The starting design is an antibody Fv set against an ArnR1-like winged helix-turn-helix domain-containing protein from Sulfolobaceae.

Target: MMSNMGIRRERIEIIYIILNGCKEGSKKTKLMYSSGLNYQVFMRYISELENLGLIKFENGSYFLTEKGEKTLELITEYMKTRNRLMEMRRYLSELLKS

Starting design: VH: EVKLVESGEGLVKPGGSLKLSCAASGFTFSVYPMSWVRQTPEKRLDWVAYITGLGSTTYYADTVKGRFTISRDNARNTLYLQMSSLKSEDTAMYYCTRDDNRLFYFEMDVWGTGTTVTVSS VL: DIVMTQSQKFMSTSVGDRVSVTCKASQNVFSYLAWYQQKSGQSPKVVIYSTSSRYSGVPDRFTGSGSGTDFTLTISNVQSEDLAEYFCHQDYNYPETFGGGTKLEIK

A model of the two together, with the target as the first chain:
Amino acid sequence: MMSNMGIRRERIEIIYIILNGCKEGSKKTKLMYSSGLNYQVFMRYISELENLGLIKFENGSYFLTEKGEKTLELITEYMKTRNRLMEMRRYLSELLKS
Amino acid sequence: EVKLVESGEGLVKPGGSLKLSCAASGFTFSVYPMSWVRQTPEKRLDWVAYITGLGSTTYYADTVKGRFTISRDNARNTLYLQMSSLKSEDTAMYYCTRDDNRLFYFEMDVWGTGTTVTVSS
Amino acid sequence: DIVMTQSQKFMSTSVGDRVSVTCKASQNVFSYLAWYQQKSGQSPKVVIYSTSSRYSGVPDRFTGSGSGTDFTLTISNVQSEDLAEYFCHQDYNYPETFGGGTKLEIK
């Protein structure tokens, strides 16, 4: 799957993008832009991630907590596996169609 | 600014052991997976080992499995490669590398300067 | 293991030319193909990832193409600073593997 098809995304993918964007710290506006979400939806994700203890706001930027780093590592492994499965599925679809 | 520096070079005899270190700076070390890649005297690149940012998962090339251990100390921003039962074919320049986990694709976007391991009788 | 084959070990070219470096995988690696450049005395540097995406700071004269098992790195308008060895790399499946390298020379 290529990122240019990001109009409809799973919740876990959006969480990945936000957590990954916080790896070196990120200001709210930069993080919202990278997520591709409108403000209301973005703030809902931010609130959920803060409530789960995955991100924290410090000195004008969002950073990962220790729990956030652990969660990002696991989601990264999940996303890597899912992308491989999606590419295999796309390839099989072409073979079975032609 | 982003920098990786290997150390621990050595000349060892077959069957010997050596521990390599890689000092990282200029980035948040704990959130990046890391690898060791070696370059033989014939200039062939061989991927050696991989470790996730927090160290929860490791992978090894079949040629080193059981003999090499990759590890990291995130408090010291340091990656390690413990090598044992060394063979002449392990002779190479060893690089540590940072894996960029941009979305779904990974590439080794930062490489160290390398450290030499020579296994010779 | 997935074997990555670069059939030409050396290629000669002239400044201003177009050159293509090829890489063949022993099995489908989908888009999980990168190209690394190594200049004499230096560490490798990634130039292309995900088959065709240029890494930051890489000139647009470098283009990657291909899919599945057959991949190409094309350098248009070759410059003297492009003298290097070029390696393809797959990370679709462990162990990750590199091609044998193609050394680009100016004649």

The heavy chain (H:) meets K23, E24 and the helix bearing E69 and E73, and its CDR-H3 reaches along that helix toward E87. The light chain (L:) covers K80 to Y91. Target residues carry no prefix, and numbering is sequential along each chain. All structures and outcomes are model predictions, which experiments might contradict. Each step is compared with the working design, the best so far.

Q: H:L54 packs against E69, K70 and E73, and its backbone hydrogen-bonds to E73. Can I order H:L54->A without expecting to lose binding?

A: No, predicted binding drops. The variant has no reliable pose, but alanine probably covers too little of these long side chains.

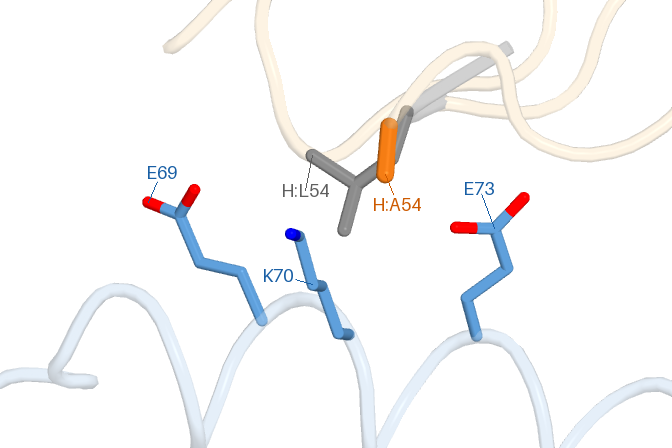
H:L54->A beside E69, K70 and E73, with the old side chain gray, the new one orange and target residues blue. In every panel, a dashed line is a polar contact in that particular model; some don't hold up in repeat predictions, and the text doesn't count them.

Q: L:Y94 hydrogen-bonds to K80. Does L:Y94->F make a better or a worse predicted binder?

A: A worse one, with uncertain placement. Phenylalanine lacks only the hydroxyl, suggesting that this group matters.

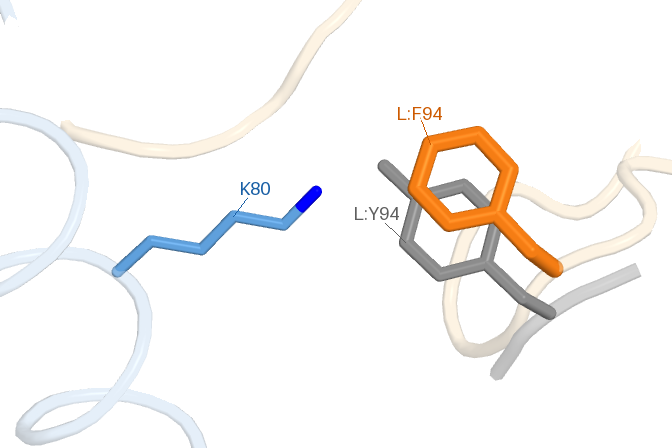
L:Y94->F beside K80.

Q: H:T52 hydrogen-bonds to E73 and lies against E73 and E77. Is the effect of H:T52->Y on computed affinity positive, negative or null?

A: Negative. No dependable pose emerges. The rigid ring may be unable to put its hydroxyl where threonine's sits.

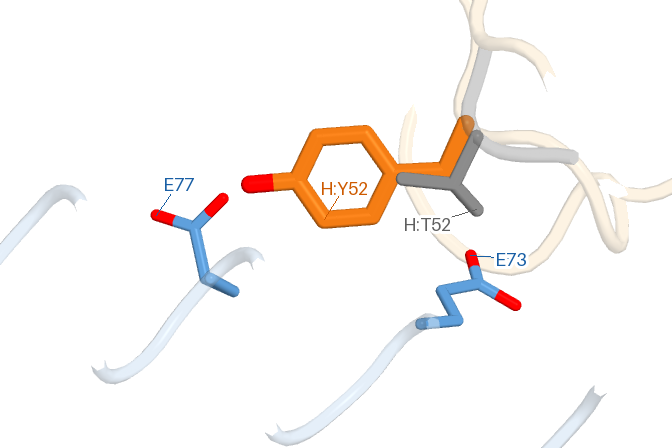
H:T52->Y beside E73 and E77.

Q: H:Y50 only grazes K80. With H:Y50->D, is predicted binding increased, decreased or unchanged?

A: Decreased, and the pose is uncertain. So faint a contact explains little, though the ring may support neighbouring loops.

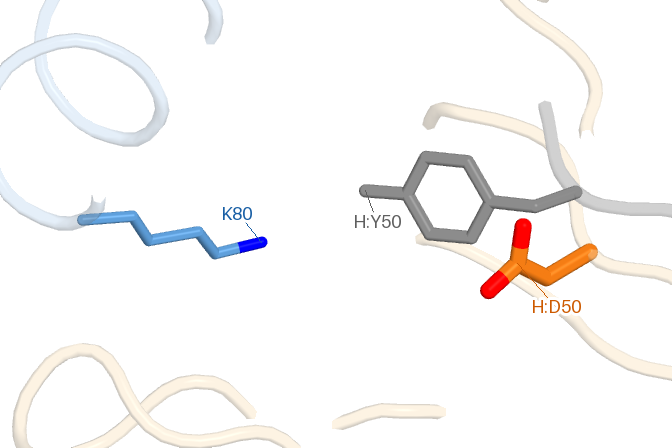
H:Y50->D beside K80.

Q: L:F30 rests on E87, M88 and Y91. Can I order L:F30->K and expect binding to hold?

A: No, binding is predicted to fall, and the variant cannot be placed reliably. Lysine probably replaces a ring poorly against methionine and tyrosine, even with a glutamate nearby.

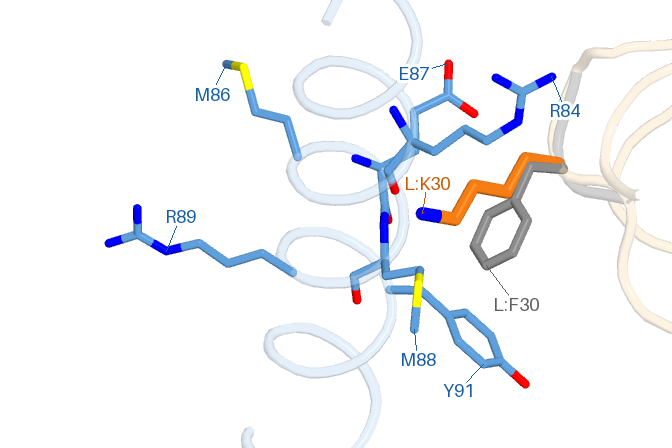
L:F30->K laid onto the earlier design's pose, with R84, M86, E87, M88, R89 and Y91.

Q: H:T57 has no consistent target contact. Is the modelled binder better or worse with H:T57->K?

A: Better, and the working design adopts it. The lysine merely brushes E77, so the gain may come from general attraction to this acidic stretch.

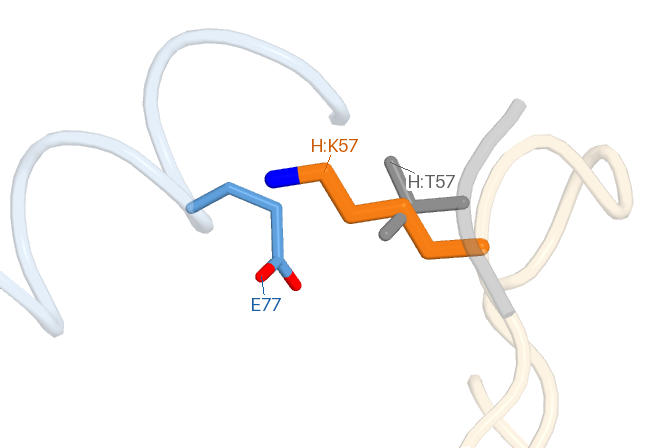
H:T57->K beside E77.

Q: H:T52 still hydrogen-bonds to E73 and packs against it. Is H:T52->Q positive, negative or null for predicted affinity?

A: About null, so threonine stays. Glutamine leans on E73 and bonds to E77 instead, while the L:D91 backbone loses its bond to R84. One polar partner seems able to replace another.

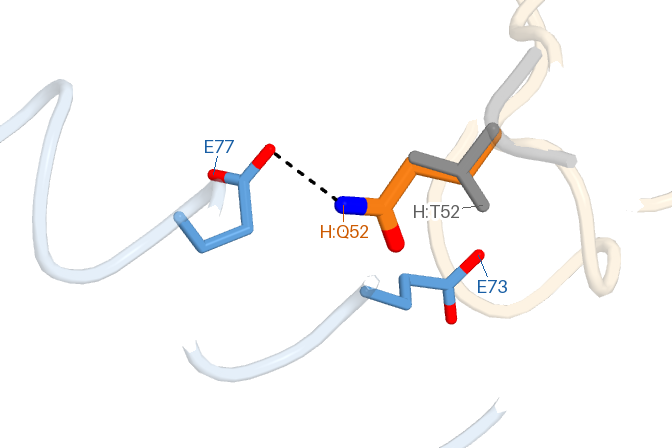
H:T52->Q beside E73 and E77.

Q: H:T28 hydrogen-bonds to E24 and the K23 backbone, while H:F104 packs against E13, Y16, M79 and N83. How would you classify predicted binding with H:T28->K and H:F104->Y?

A: Increased, and both are kept. H:K28 retains a backbone bond to E24 and forms a salt bridge with E69. H:Y104 keeps most of the packing and hydrogen-bonds to E13, and the H:L103 backbone gains a bond to Y16. Either substitution could be responsible.

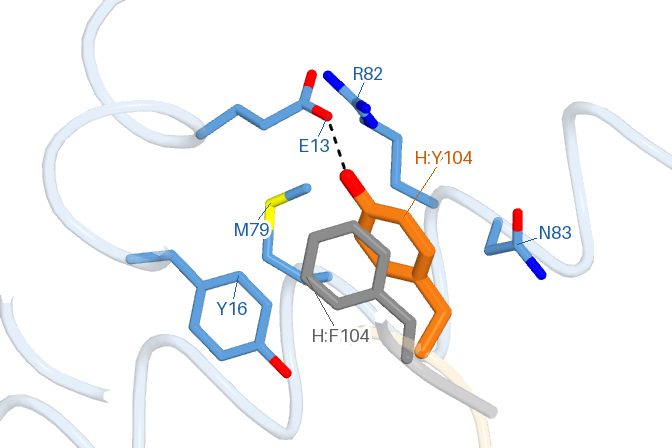
H:F104->Y beside E13, Y16, M79, R82 and N83.

Q: H:L54 contacts K70 and E73, and H:Y104 touches E13, Y16, M79 and N83. Can I order H:L54->F with H:Y104->T without a predicted loss?

A: No, modelled binding weakens. H:F54 keeps its contacts and adds E69, but H:T104 scarcely reaches N83, and L:Y32 loses a bond to N83. Removing the ring at H:104 is the likelier cause, though neither change is isolated.

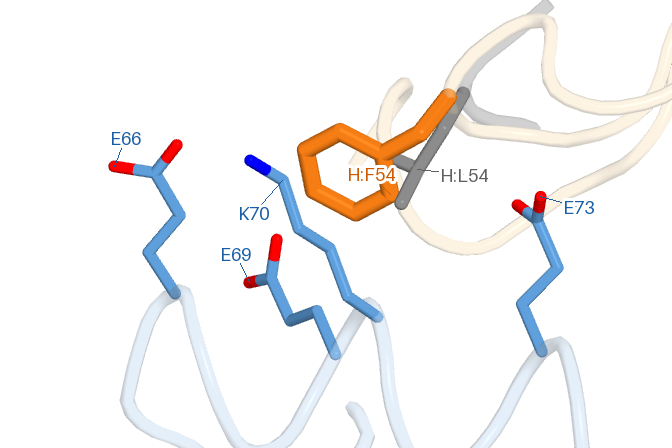
H:L54->F beside E66, E69, K70 and E73.

Q: H:S56 hydrogen-bonds to E73. Could you assess whether H:S56->D gives a better or a worse predicted binder?

A: A far worse one. Aspartate puts negative charge next to E73, and repulsion probably unsettles the loop. Backbone bonds from H:G53 to E73 and L:D91 to R84 disappear, although L:N93 gains a bond to R84.

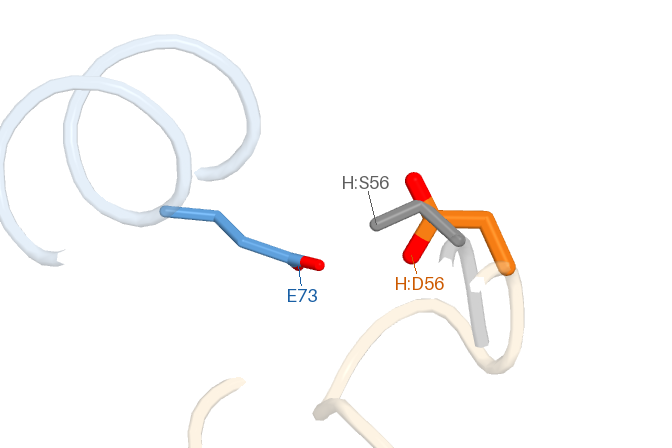
H:S56->D beside E73.

Q: L:N28 makes only glancing contact with Y91. Which way does L:N28->L move computed affinity, if at all?

A: Upward, and it joins the working design. Leucine packs against Y91, plausibly extending the nonpolar contact that L:F30 makes there.

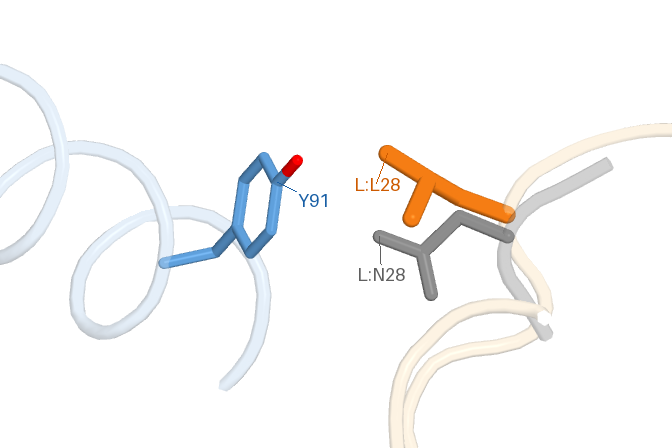
L:N28->L beside Y91.

Q: H:L54 contacts E69, K70 and E73, H:G55 grazes E73, and H:L103 packs and hydrogen-bonds with Y16. Do H:L54->I, H:G55->L and H:L103->D together increase, decrease or preserve predicted binding?

A: They increase it, and all are carried forward. H:I54 covers E66, E69 and K70, H:L55 covers K70, E73 and L74, and both backbones bond to E73. L:Y92 gains contact with M88. H:D103 leaves Y16 and only skims N83, while the H:S56 bond to E73 and the H:D100 salt bridge to K23 vanish. Broader packing may outweigh these losses, but credit cannot be divided.

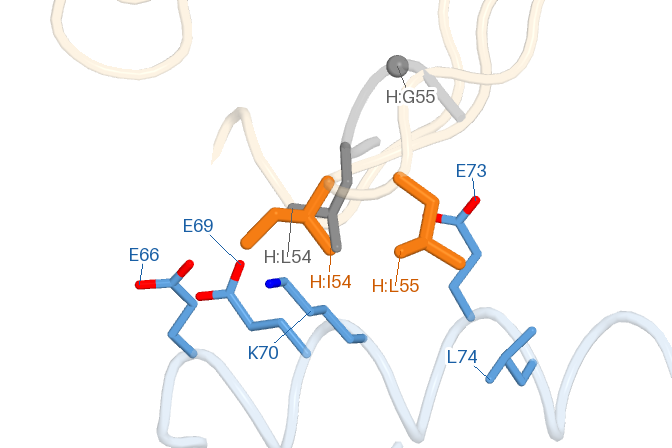
H:L54->I and H:G55->L beside E66, E69, K70, E73 and L74.

Q: H:T52 retains its hydrogen bond to E73. Can I order H:T52->L and expect no loss of binding?

A: No, a drop is predicted. Leucine packs against E73 and E77 but can bond to neither. Given the threonine, glutamine and tyrosine results, this position seems to need a polar group that fits.

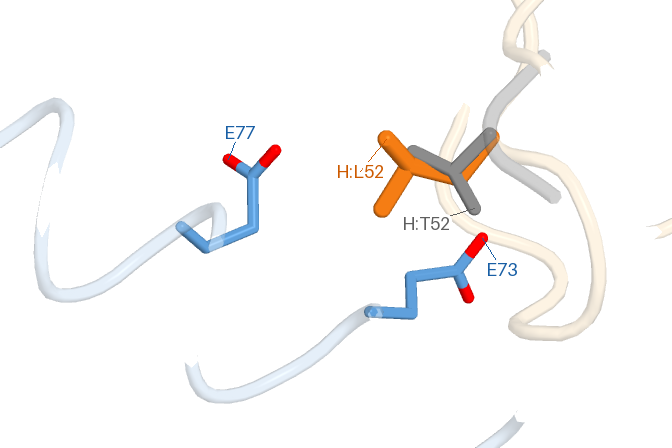
H:T52->L beside E73 and E77.

Q: The H:G53 backbone hydrogen-bonds to E73. Does H:G53->A leave a better or a worse modelled binder?

A: A worse one. The bond goes and H:L55 loses contact with K70, although H:D100 regains its salt bridge to K23. Even a methyl group may distort this turn.

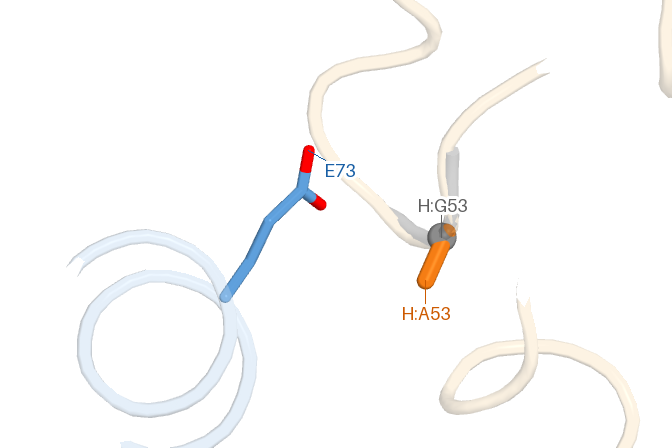
H:G53->A beside E73.

Q: H:Y32 lies against K23 and hydrogen-bonds to E24. Is the predicted effect of H:Y32->R on affinity positive, negative or null?

A: Negative. Arginine loses those contacts and brings positive charge close to K23, which probably repels it. H:F106 also loses contact with T76, while H:Y104 picks up K80.

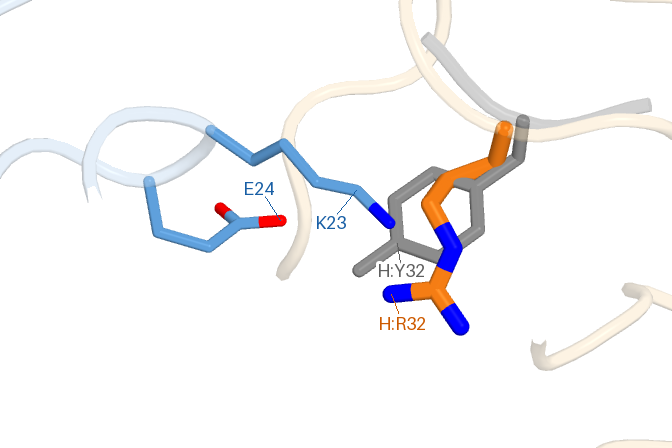
H:Y32->R beside K23 and E24.

Q: H:Y32 contacts K23 and E24, and H:S56 now just brushes E73. How would you classify computed binding with H:Y32->Q and H:S56->K?

A: Roughly unchanged, and neither is kept. H:Q32 grazes K23, and H:K56 grazes E73. Arginine's charge may therefore matter more than the missing ring at H:32, unless H:K56 masks a loss here.

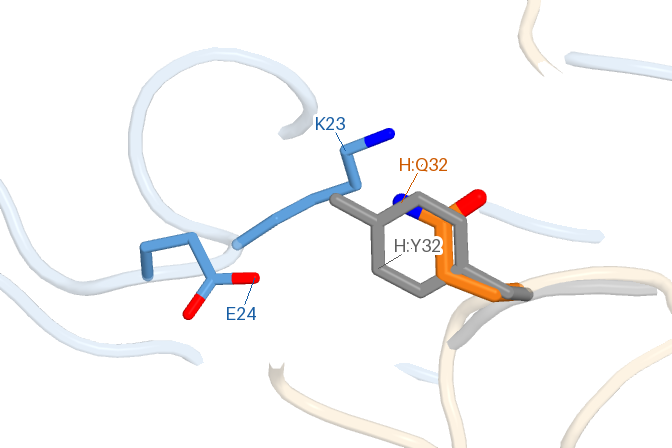
H:Y32->Q beside K23 and E24.

Q: H:S56 remains in faint contact with E73. Can I order H:S56->Y without a predicted loss of binding?

A: Yes, predicted binding holds about steady, and serine stays. Tyrosine hardly reaches E73, while H:T52 gains packing there. In this version of the loop, the position seems to have room for bulk.

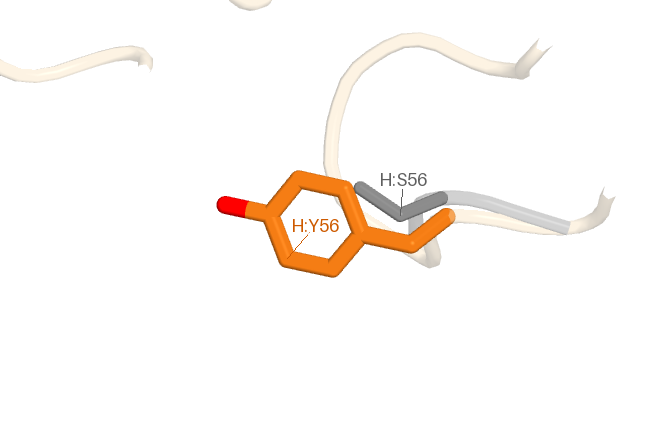
H:S56->Y, with no target residue close enough to be drawn.

The best design overall carries H:T28->K, H:L54->I, H:G55->L, H:T57->K, H:L103->D, H:F104->Y and L:N28->L. It is predicted to bind far better than the start, with a confidently modelled interface.

Final design: VH: EVKLVESGEGLVKPGGSLKLSCAASGFKFSVYPMSWVRQTPEKRLDWVAYITGILSKTYYADTVKGRFTISRDNARNTLYLQMSSLKSEDTAMYYCTRDDNRDYYFEMDVWGTGTTVTVSS VL: DIVMTQSQKFMSTSVGDRVSVTCKASQLVFSYLAWYQQKSGQSPKVVIYSTSSRYSGVPDRFTGSGSGTDFTLTISNVQSEDLAEYFCHQDYNYPETFGGGTKLEIK

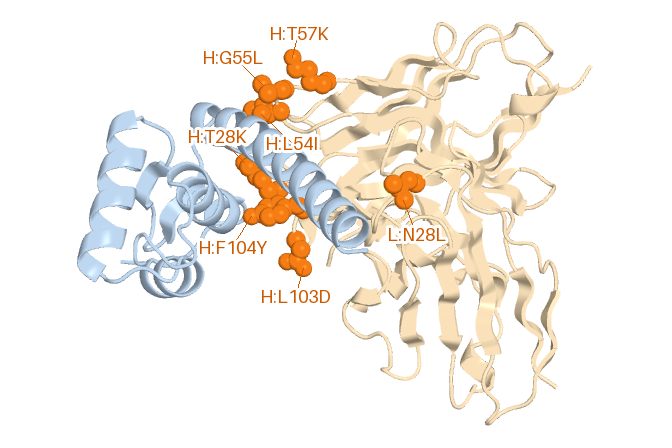
The whole final complex, with the target pale blue, the binder pale orange and side chains that differ from the start as orange spheres.

The predictions favor a CDR-H2 that surrounds E73 with hydrogen-bond donors: a well-fitting polar side chain at H:52, glycine at H:53, and the backbones of H:54 and H:55, whose aliphatic side chains cover E66 to L74. Lysine suits H:57 and appears compatible with E69 at H:28.

Further along the helix, they favor an aromatic at H:104 over Y16, M79 and N83, and nonpolar side chains at L:28 and L:30 against Y91. Tyrosine is preferred to the alternatives tried at H:50 and L:94, though neither makes a steady contact in the final model. H:Y105, H:F106, L:Y32 and L:Y92 also carry the interface from T76 to M88, but are untested.

The predictions argue against shrinking H:54 to alanine, enlarging H:53, putting leucine or tyrosine at H:52, or putting lysine at L:30. They also disfavor like charges side by side: arginine at H:32 near K23 and, most strongly, aspartate at H:56 near E73.